The starting design is an antibody Fv bound in a model to a HEPN domain-containing protein from Larkinella. All structures and binding effects here are computed predictions, not experimental findings.

Target: MFESIRSYFRLNRLAKAIYEAQQNQYPTFVQAAQACHKLIRKTRKDYSIVKHQQDEVYWVVRAKSAKALAQEGHTIL

Starting design: VH: EVQLQQSGAELVRPGASVKLSCTASGFTITNKYMHWVKQRPEQGLEWIGRIYAGNGKTEYDPSFQGKATITADTSSNTAYLELSSLTSEDTAVYYCTRLEVKPNNYKMYWGQGTSVTVSS VL: DIQMTQSPASLSASVGETVTITCRASGNIFKQLAWYQQKQGKSPQLLVYNANKLADGVPSRFSGSGSGTQYSLKINSLQPEDFGSYYCQHGLLIPPWTFGGGTKLEVK

In silico complex, binder last:
Amino acid sequence: MFESIRSYFRLNRLAKAIYEAQQNQYPTFVQAAQACHKLIRKTRKDYSIVKHQQDEVYWVVRAKSAKALAQEGHTIL
Amino acid sequence: EVQLQQSGAELVRPGASVKLSCTASGFTITNKYMHWVKQRPEQGLEWIGRIYAGNGKTEYDPSFQGKATITADTSSNTAYLELSSLTSEDTAVYYCTRLEVKPNNYKMYWGQGTSVTVSS
Amino acid sequence: DIQMTQSPASLSASVGETVTITCRASGNIFKQLAWYQQKQGKSPQLLVYNANKLADGVPSRFSGSGSGTQYSLKINSLQPEDFGSYYCQHGLLIPPWTFGGGTKLEVK
């Protein structure tokens, strides 16, 4: 029971992280870095760049989302 | 051009095993997840599982644990699906597929499917 | 685990009509929903991802919508090539993949 409940919350966090990532997708690291800088300046919040584990796509997301994505196998840059 | 070429149709007896193949061209499977999907006649789609070909890491739907074994051979650029202890419920078309993630442009590539018929 | 309930199971329509197919998820899936078309004897093809984004090459008469637990695929002005089966799917980037039961769209 506790393992099923923990799995549910982990998958829920991953779904939220993917949804956030999908709003901030870039084809190159340079573009992601520029967007990340702009988001930090605009919002005054921490953002990370995450590379998709398979394909050349770079996501700019909040730190909690980056952790969830890394647990799925994506790479925090 | 990306293509996934699957092995030919199989007619097998209950209790036997079968191993299906899916060979990729136009990309290298090493750093990719390769997925397998089942479709029984006149029925819907069921996800079987996936493999990350470079390290052999697999994930299965719970209903296919013990039934399906997914492997890959990066030197032949081929993913495999082995089905054990076959029953009539395993009679289906089996697809391999890959999701390519691009910024705001996702693409799916599907093999042509392999028909497996389990008959006594 | 998320379950997908797709309706209707079958649908008859004429060329030129507009149809809507729905999927309900057992919990919030944060727009992690895809739609597929499968013509008889063919592999499935991706139509929509992220609830409302058209895959490359998909005609604009197709549209996806929804959020939370309720999602829809709308096909405006049906064409002869649109008849076949349609499936919704959760978890494209977050396996396990969970498919709806499908909708068979037949010509009236």

Numbering is sequential along each chain. Binder residues are marked VH or VL, and unmarked residues belong to the target.

VL lies along a target helix: VL Phe30 covers Asn12, Ala15 and Lys16, and VL Ile94 meets Leu14, Ala15 and Ile18. Gln22 hydrogen-bonds with VL Gln32, VL Asn50 and VH Tyr106. VH also holds the His52–Asp55 loop, with salt bridges from VH Arg98 to Asp55 and from VH Arg50 to nearby Glu72.

Each variant is compared with the parent sequence, the best design so far, which changes only where stated.

## Variant 1

Q: How does VL Pro95→Tyr compare with the parent sequence?

A: It is predicted to outperform it and becomes the new parent sequence. The CDR-L3 proline has no stable contact, and tyrosine only grazes Arg10 and Leu11. VH Leu99 gains a backbone hydrogen bond to Gln54, while VH Glu100 no longer crowds the like-charged Asp55 but VH Tyr33 loses its Gln54 packing. The benefit may therefore be indirect.

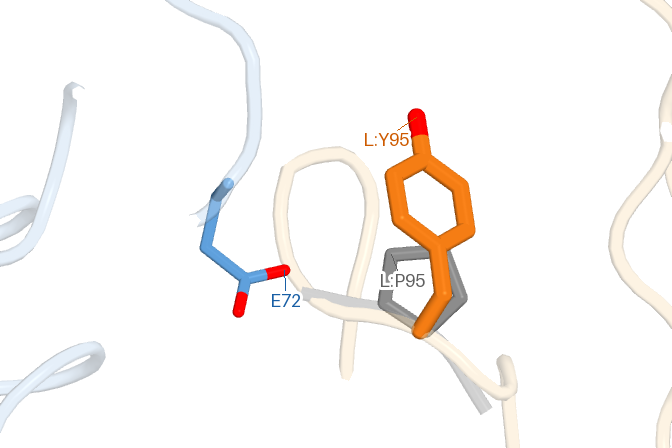
VL Pro95→Tyr near Glu72, with the old side chain gray, the new one orange and target residues blue. Each close-up shows one of several predicted models, with close polar atoms joined by dashes; a bond that most other predictions lack is treated as absent in the text.

## Variant 2

Q: Would switching to VL Phe30→Tyr improve binding?

A: No, the model sees a lateral change. This CDR-L1 ring loses Asn12 but keeps Ala15 and Lys16, suggesting that the added hydroxyl contributes little.

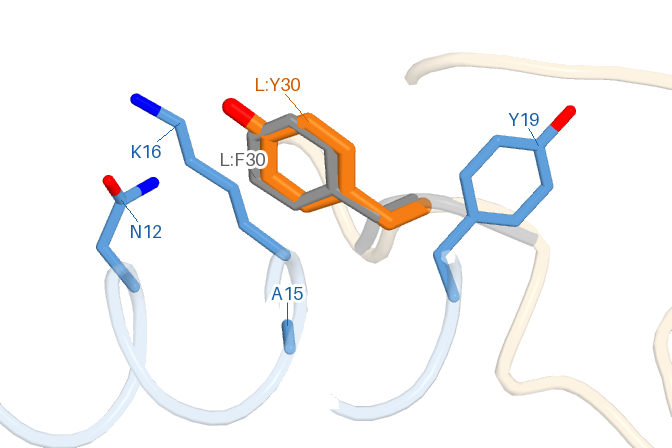
VL Phe30→Tyr with Asn12, Ala15, Lys16 and Tyr19.

## Variant 3

Q: With VH Val101→Ser + VL Phe30→Trp, would the binder hold on more firmly?

A: No, about as firmly as before, by prediction. In CDR-H3, serine trades valine's packing on His52, Asp55 and Val57 for hydrogen bonds to the first two, keeping the backbone bond to Asp55. Tryptophan exchanges Asn12 for Tyr19. These trades may simply balance.

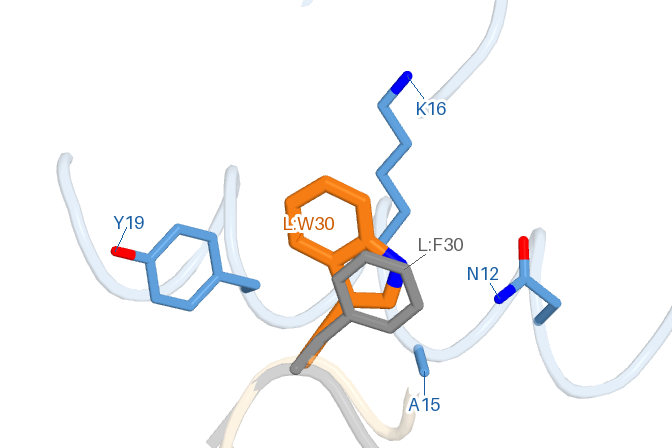
VL Phe30→Trp with Asn12, Ala15, Lys16 and Tyr19.

## Variant 4

Q: Would VH Glu100→His + VL Tyr95→Phe outcompete the parent sequence?

A: Plausibly not; they are modelled as evenly matched. Histidine packs against Asp55, which the CDR-H3 glutamate only skims. Phenylalanine brushes Arg10 and Leu11 as tyrosine does, plus Glu72, so the hydroxyl seems dispensable in this pairing.

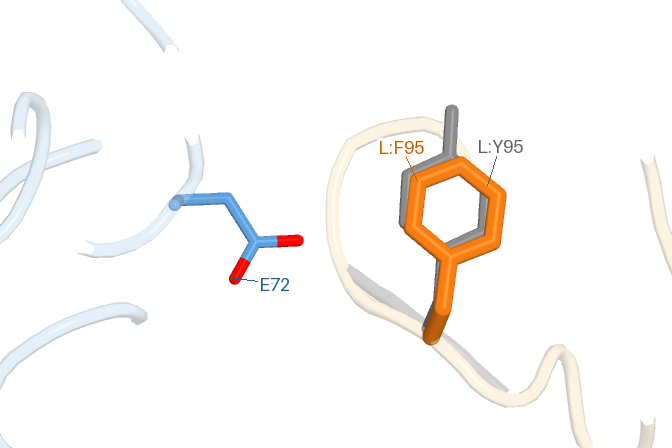
VL Tyr95→Phe near Glu72.

## Variant 5

Q: How does VH Tyr106→Gly measure up?

A: It is predicted to underperform the parent sequence. The CDR-H3 tyrosine hydrogen-bonds to Gln22, whereas glycine makes no lasting contact. Losing that bond is a likely cause, and glycine may also loosen the loop.

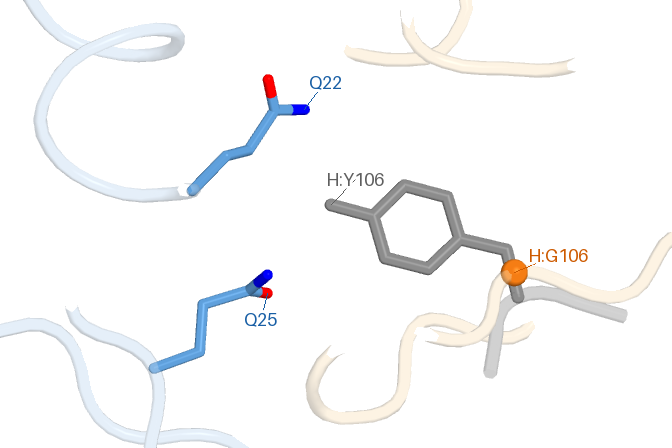
VH Tyr106→Gly with Gln22 and Gln25.

## Variant 6

Q: Would adopting VH Arg50→Val + VH Leu99→Asn improve binding?

A: No, the prediction is a setback. The CDR-H2 arginine hydrogen-bonds to Gln53 in this parent sequence, and valine loses touch with the target. Asparagine adds a hydrogen bond to Gln54, and VH Tyr33 and VH Tyr52 gain bonds to Gln53, but VH Tyr106 releases Gln22. The losses apparently dominate, though this variant cannot separate the two mutations.

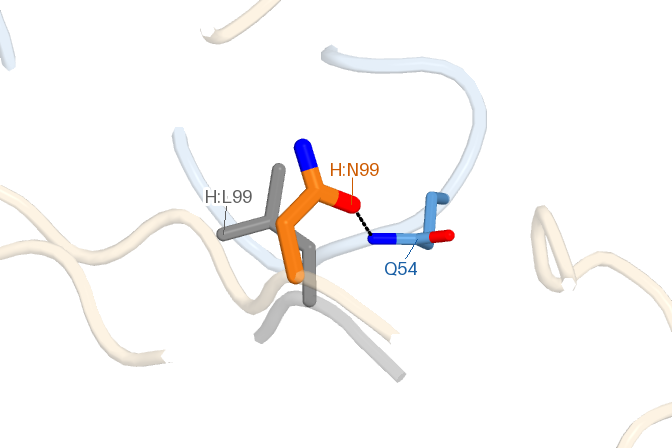
VH Leu99→Asn beside Gln54.

## Variant 7

Q: Would VH Glu100→Arg + VL Gly27→Trp give a firmer hold?

A: Yes, a firmer hold is predicted, and both mutations enter the parent sequence. Tryptophan reaches from CDR-L1 to pack on Tyr8, where glycine offers nothing, and VL Phe30 shifts from Asn12 to Tyr19. Arginine, like glutamate, only skims Gln54 and Asp55, but its charge should suit that acidic spot better. Either mutation or both could be responsible.

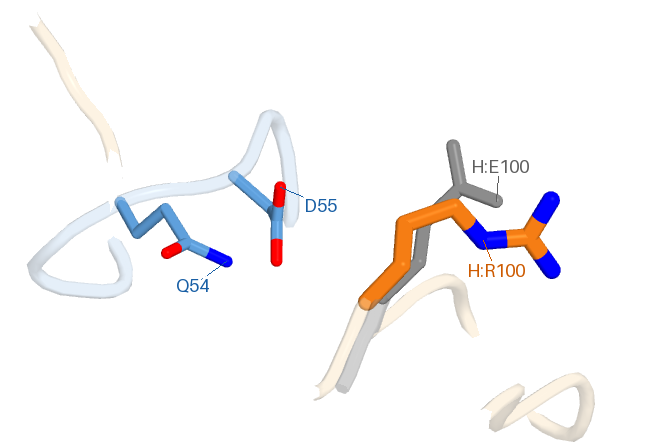
VH Glu100→Arg with Gln54 and Asp55.

## Variant 8

Q: Would VL Ile94→Leu beat the parent sequence in competition?

A: Plausibly not; the model rates them alike. Both isomers pack from CDR-L3 onto Leu14, Ala15 and Ile18, a nonpolar patch suited to aliphatic side chains. VH loses some contacts with Gln53 and Gln54, including the VH Arg50 bond, at no evident cost.

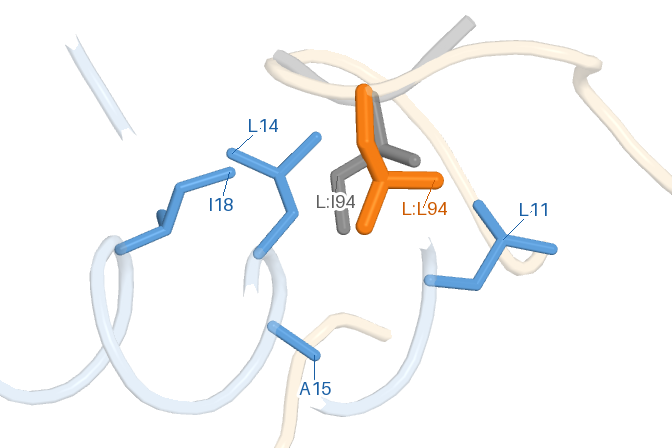
VL Ile94→Leu with Leu11, Leu14, Ala15 and Ile18.

## Variant 9

Q: How does VH Lys102→Arg fare against the parent sequence?

A: It is predicted to match it. The CDR-H3 lysine only brushes Val57, and arginine has no persistent contact. The charge is preserved and little seems to be at stake.

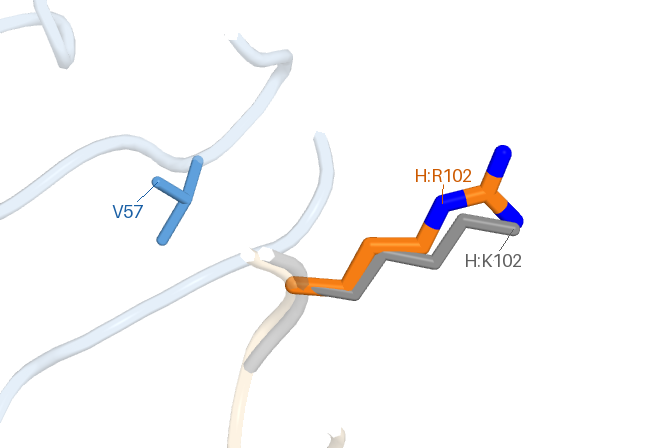
VH Lys102→Arg near Val57.

## Variant 10

Q: Would moving to VH Arg50→Gln improve binding?

A: No, it is a computed setback. Glutamine, like valine earlier, loses the Gln53 hydrogen bond and gains nothing. Since that bond disappears harmlessly in variant 8, arginine's reach and positive charge near Glu72 may matter more than the bond itself.

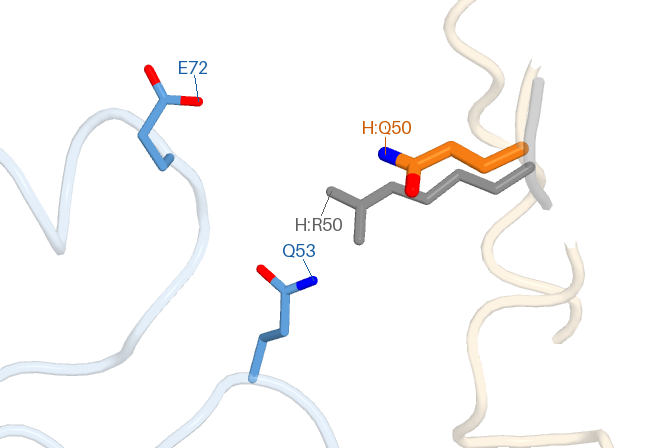
VH Arg50→Gln with Gln53 and Glu72.

## Variant 11

Q: Would VL Phe30→Asp + VL Ile94→Phe tighten the grip?

A: No, the predicted grip is far weaker. Aspartate forms a salt bridge with Lys16 but gives up the ring's packing on Lys16 and Tyr19. Phenylalanine at VL 94 gains Leu11 and loses Ala15, while VH contacts with Gln53 and Gln54 fall away. An exposed salt bridge may be poor payment for lost packing, though either mutation could contribute.

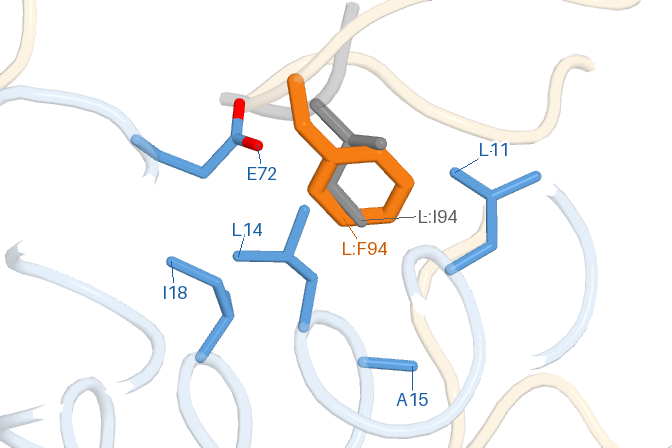
VL Ile94→Phe with Leu11, Leu14, Ala15, Ile18 and Glu72.

## Variant 12

Q: Would VL Gln32→Ser outcompete the parent sequence?

A: No, it is expected to lose. The CDR-L1 glutamine both packs on Ala15 and Ile18 and hydrogen-bonds to Gln22. Serine does neither, presumably because it is too short.

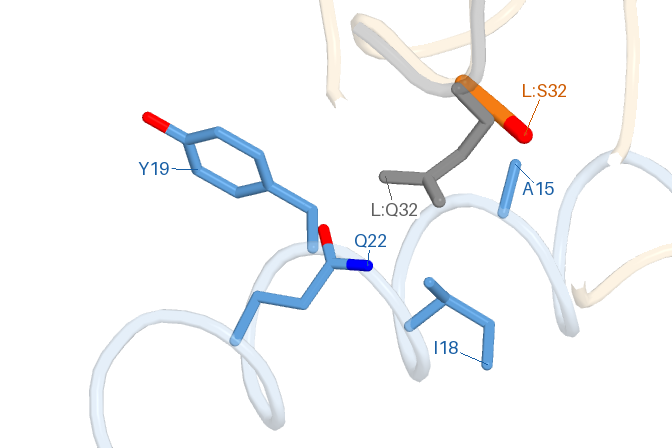
VL Gln32→Ser with Ala15, Ile18, Tyr19 and Gln22.

## Variant 13

Q: How does VL Ile29→Val compare?

A: It is predicted to equal the parent sequence. Both side chains only graze Ala15 from CDR-L1, so removing one carbon leaves the interface essentially unchanged.

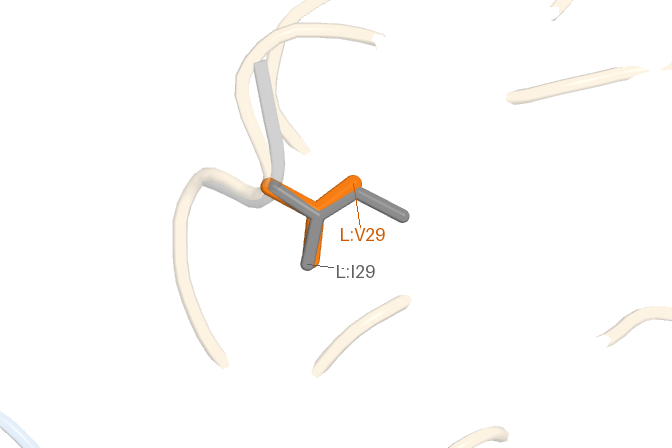
VL Ile29→Val, with no target residue close enough to draw.

## Variant 14

Q: Would switching to VL Trp27→Gly + VL Gln32→Leu improve binding?

A: No, the model indicates a setback. Glycine gives up Tyr8. Leucine keeps the packing on Ala15 and Ile18 but cannot hydrogen-bond to Gln22, and VH Asn104 loses its bond to Gln25. Both mutations remove plausible supports, so their shares remain unknown.

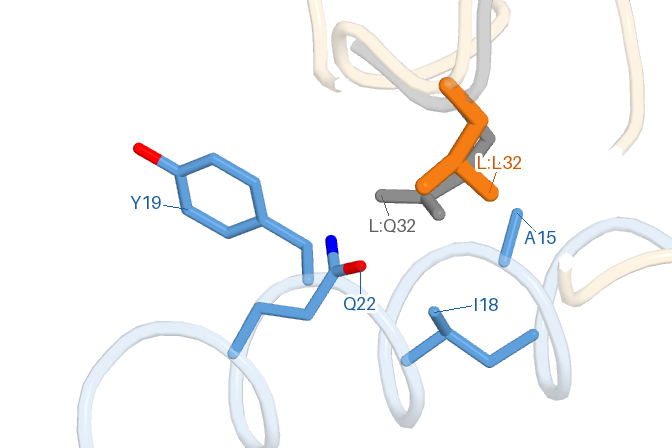
VL Gln32→Leu with Ala15, Ile18, Tyr19 and Gln22.

## Variant 15

Q: With VL Ile94→Phe + VL Tyr95→Pro, would the binder hold on more firmly?

A: No, less firmly, by prediction. Phenylalanine keeps isoleucine's contacts and adds Leu11, but proline loses the backbone hydrogen bond that VL Tyr95 makes to Arg10 in this parent sequence. VH Arg50 trades Gln53 for a Glu72 salt bridge, and Gln54 loses VH contacts. Undoing the mutation from variant 1 may explain the decline, though phenylalanine could share the blame.

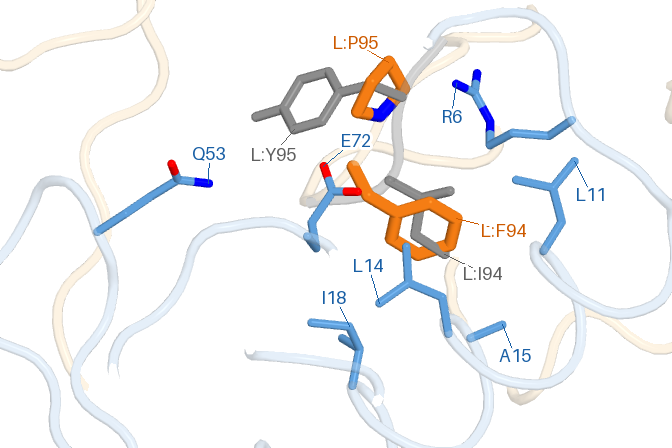
VL Ile94→Phe + VL Tyr95→Pro with Arg6, Leu11, Leu14, Ala15, Ile18, Gln53 and Glu72.

## Variant 16

Q: Would VH Val101→Leu + VL Asn50→Thr win against the parent sequence?

A: Plausibly not; the predictions are about even. Leucine loses Val57 but retains His52 and the backbone bond to Asp55. In CDR-L2, threonine preserves the Gln22 hydrogen bond and adds packing on Tyr19 and Gln22. Keeping both bonds may explain the tolerance.

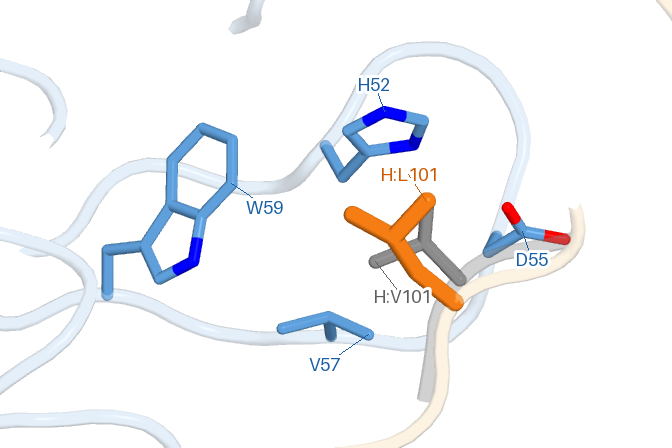
VH Val101→Leu with His52, Asp55, Val57 and Trp59.

## Variant 17

Q: How does VL Lys31→Leu + VL Leu93→Tyr measure up?

A: It is predicted to fall far short of the parent sequence. Leucine packs on Tyr19 as the CDR-L1 lysine does. Tyrosine in CDR-L3 keeps Ile18 and adds His52 and Trp59, while VH Val101 loses His52, VH Arg50 loses Gln53 and VL Phe30 loses Tyr19. The ring may crowd VH, but the contacts do not explain so large a drop.

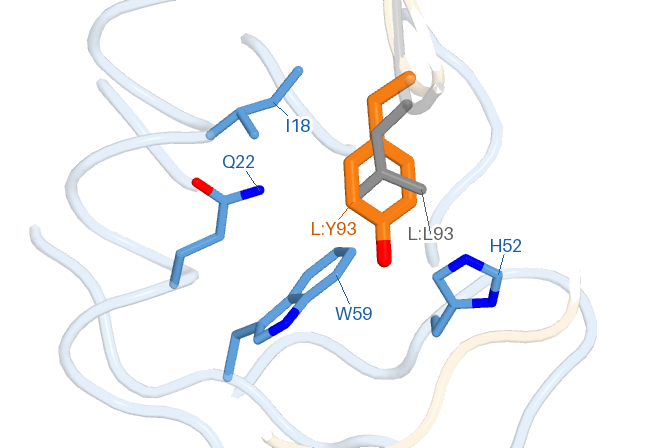
VL Leu93→Tyr with Ile18, Gln22, His52 and Trp59.

## The final design

The best design is variant 7, which carries VL Pro95→Tyr + VH Glu100→Arg + VL Gly27→Trp. It is predicted to bind far better than the starting design, with a confidently modelled interface.

Final design: VH: EVQLQQSGAELVRPGASVKLSCTASGFTITNKYMHWVKQRPEQGLEWIGRIYAGNGKTEYDPSFQGKATITADTSSNTAYLELSSLTSEDTAVYYCTRLRVKPNNYKMYWGQGTSVTVSS VL: DIQMTQSPASLSASVGETVTITCRASWNIFKQLAWYQQKQGKSPQLLVYNANKLADGVPSRFSGSGSGTQYSLKINSLQPEDFGSYYCQHGLLIYPWTFGGGTKLEVK

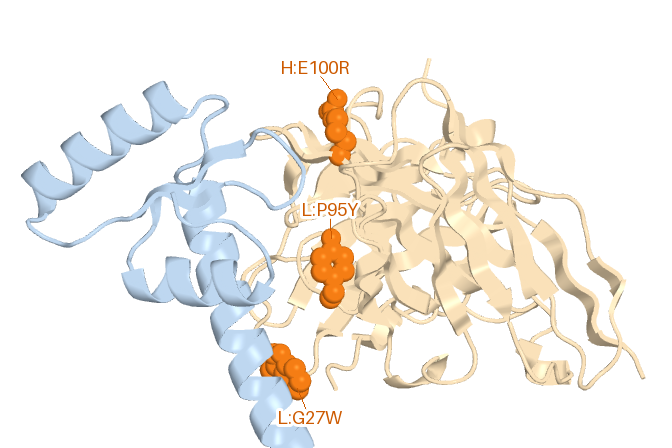
The whole final complex, with the target pale blue, the binder pale orange and side chains that differ from the start as orange spheres.

## What this target wants

Along the helix, the predictions favor an aromatic ring at VL 30, an aliphatic side chain at VL 94, and tyrosine or perhaps phenylalanine at VL 95. Around Gln22, they favor hydrogen-bonding side chains with enough reach, especially VL Gln32 and VH Tyr106, with asparagine or threonine at VL 50.

At the His52–Asp55 loop, they favor keeping VH Arg50. The VH Arg98 salt bridge and the VH 101 backbone bond to Asp55 persist, although the VH 101 side chain appears adaptable. VH Arg100 beside Asp55 and VL Trp27 against Tyr8 are favored as a pair.

The predictions argue against shrinking VH Arg50, VH Tyr106 or VL Gln32, and against proline at VL 95. Aspartate at VL 30, phenylalanine at VL 94, tyrosine at VL 93 and leucine at VL 31 or VL 32 also warrant caution, though each appears only alongside another mutation.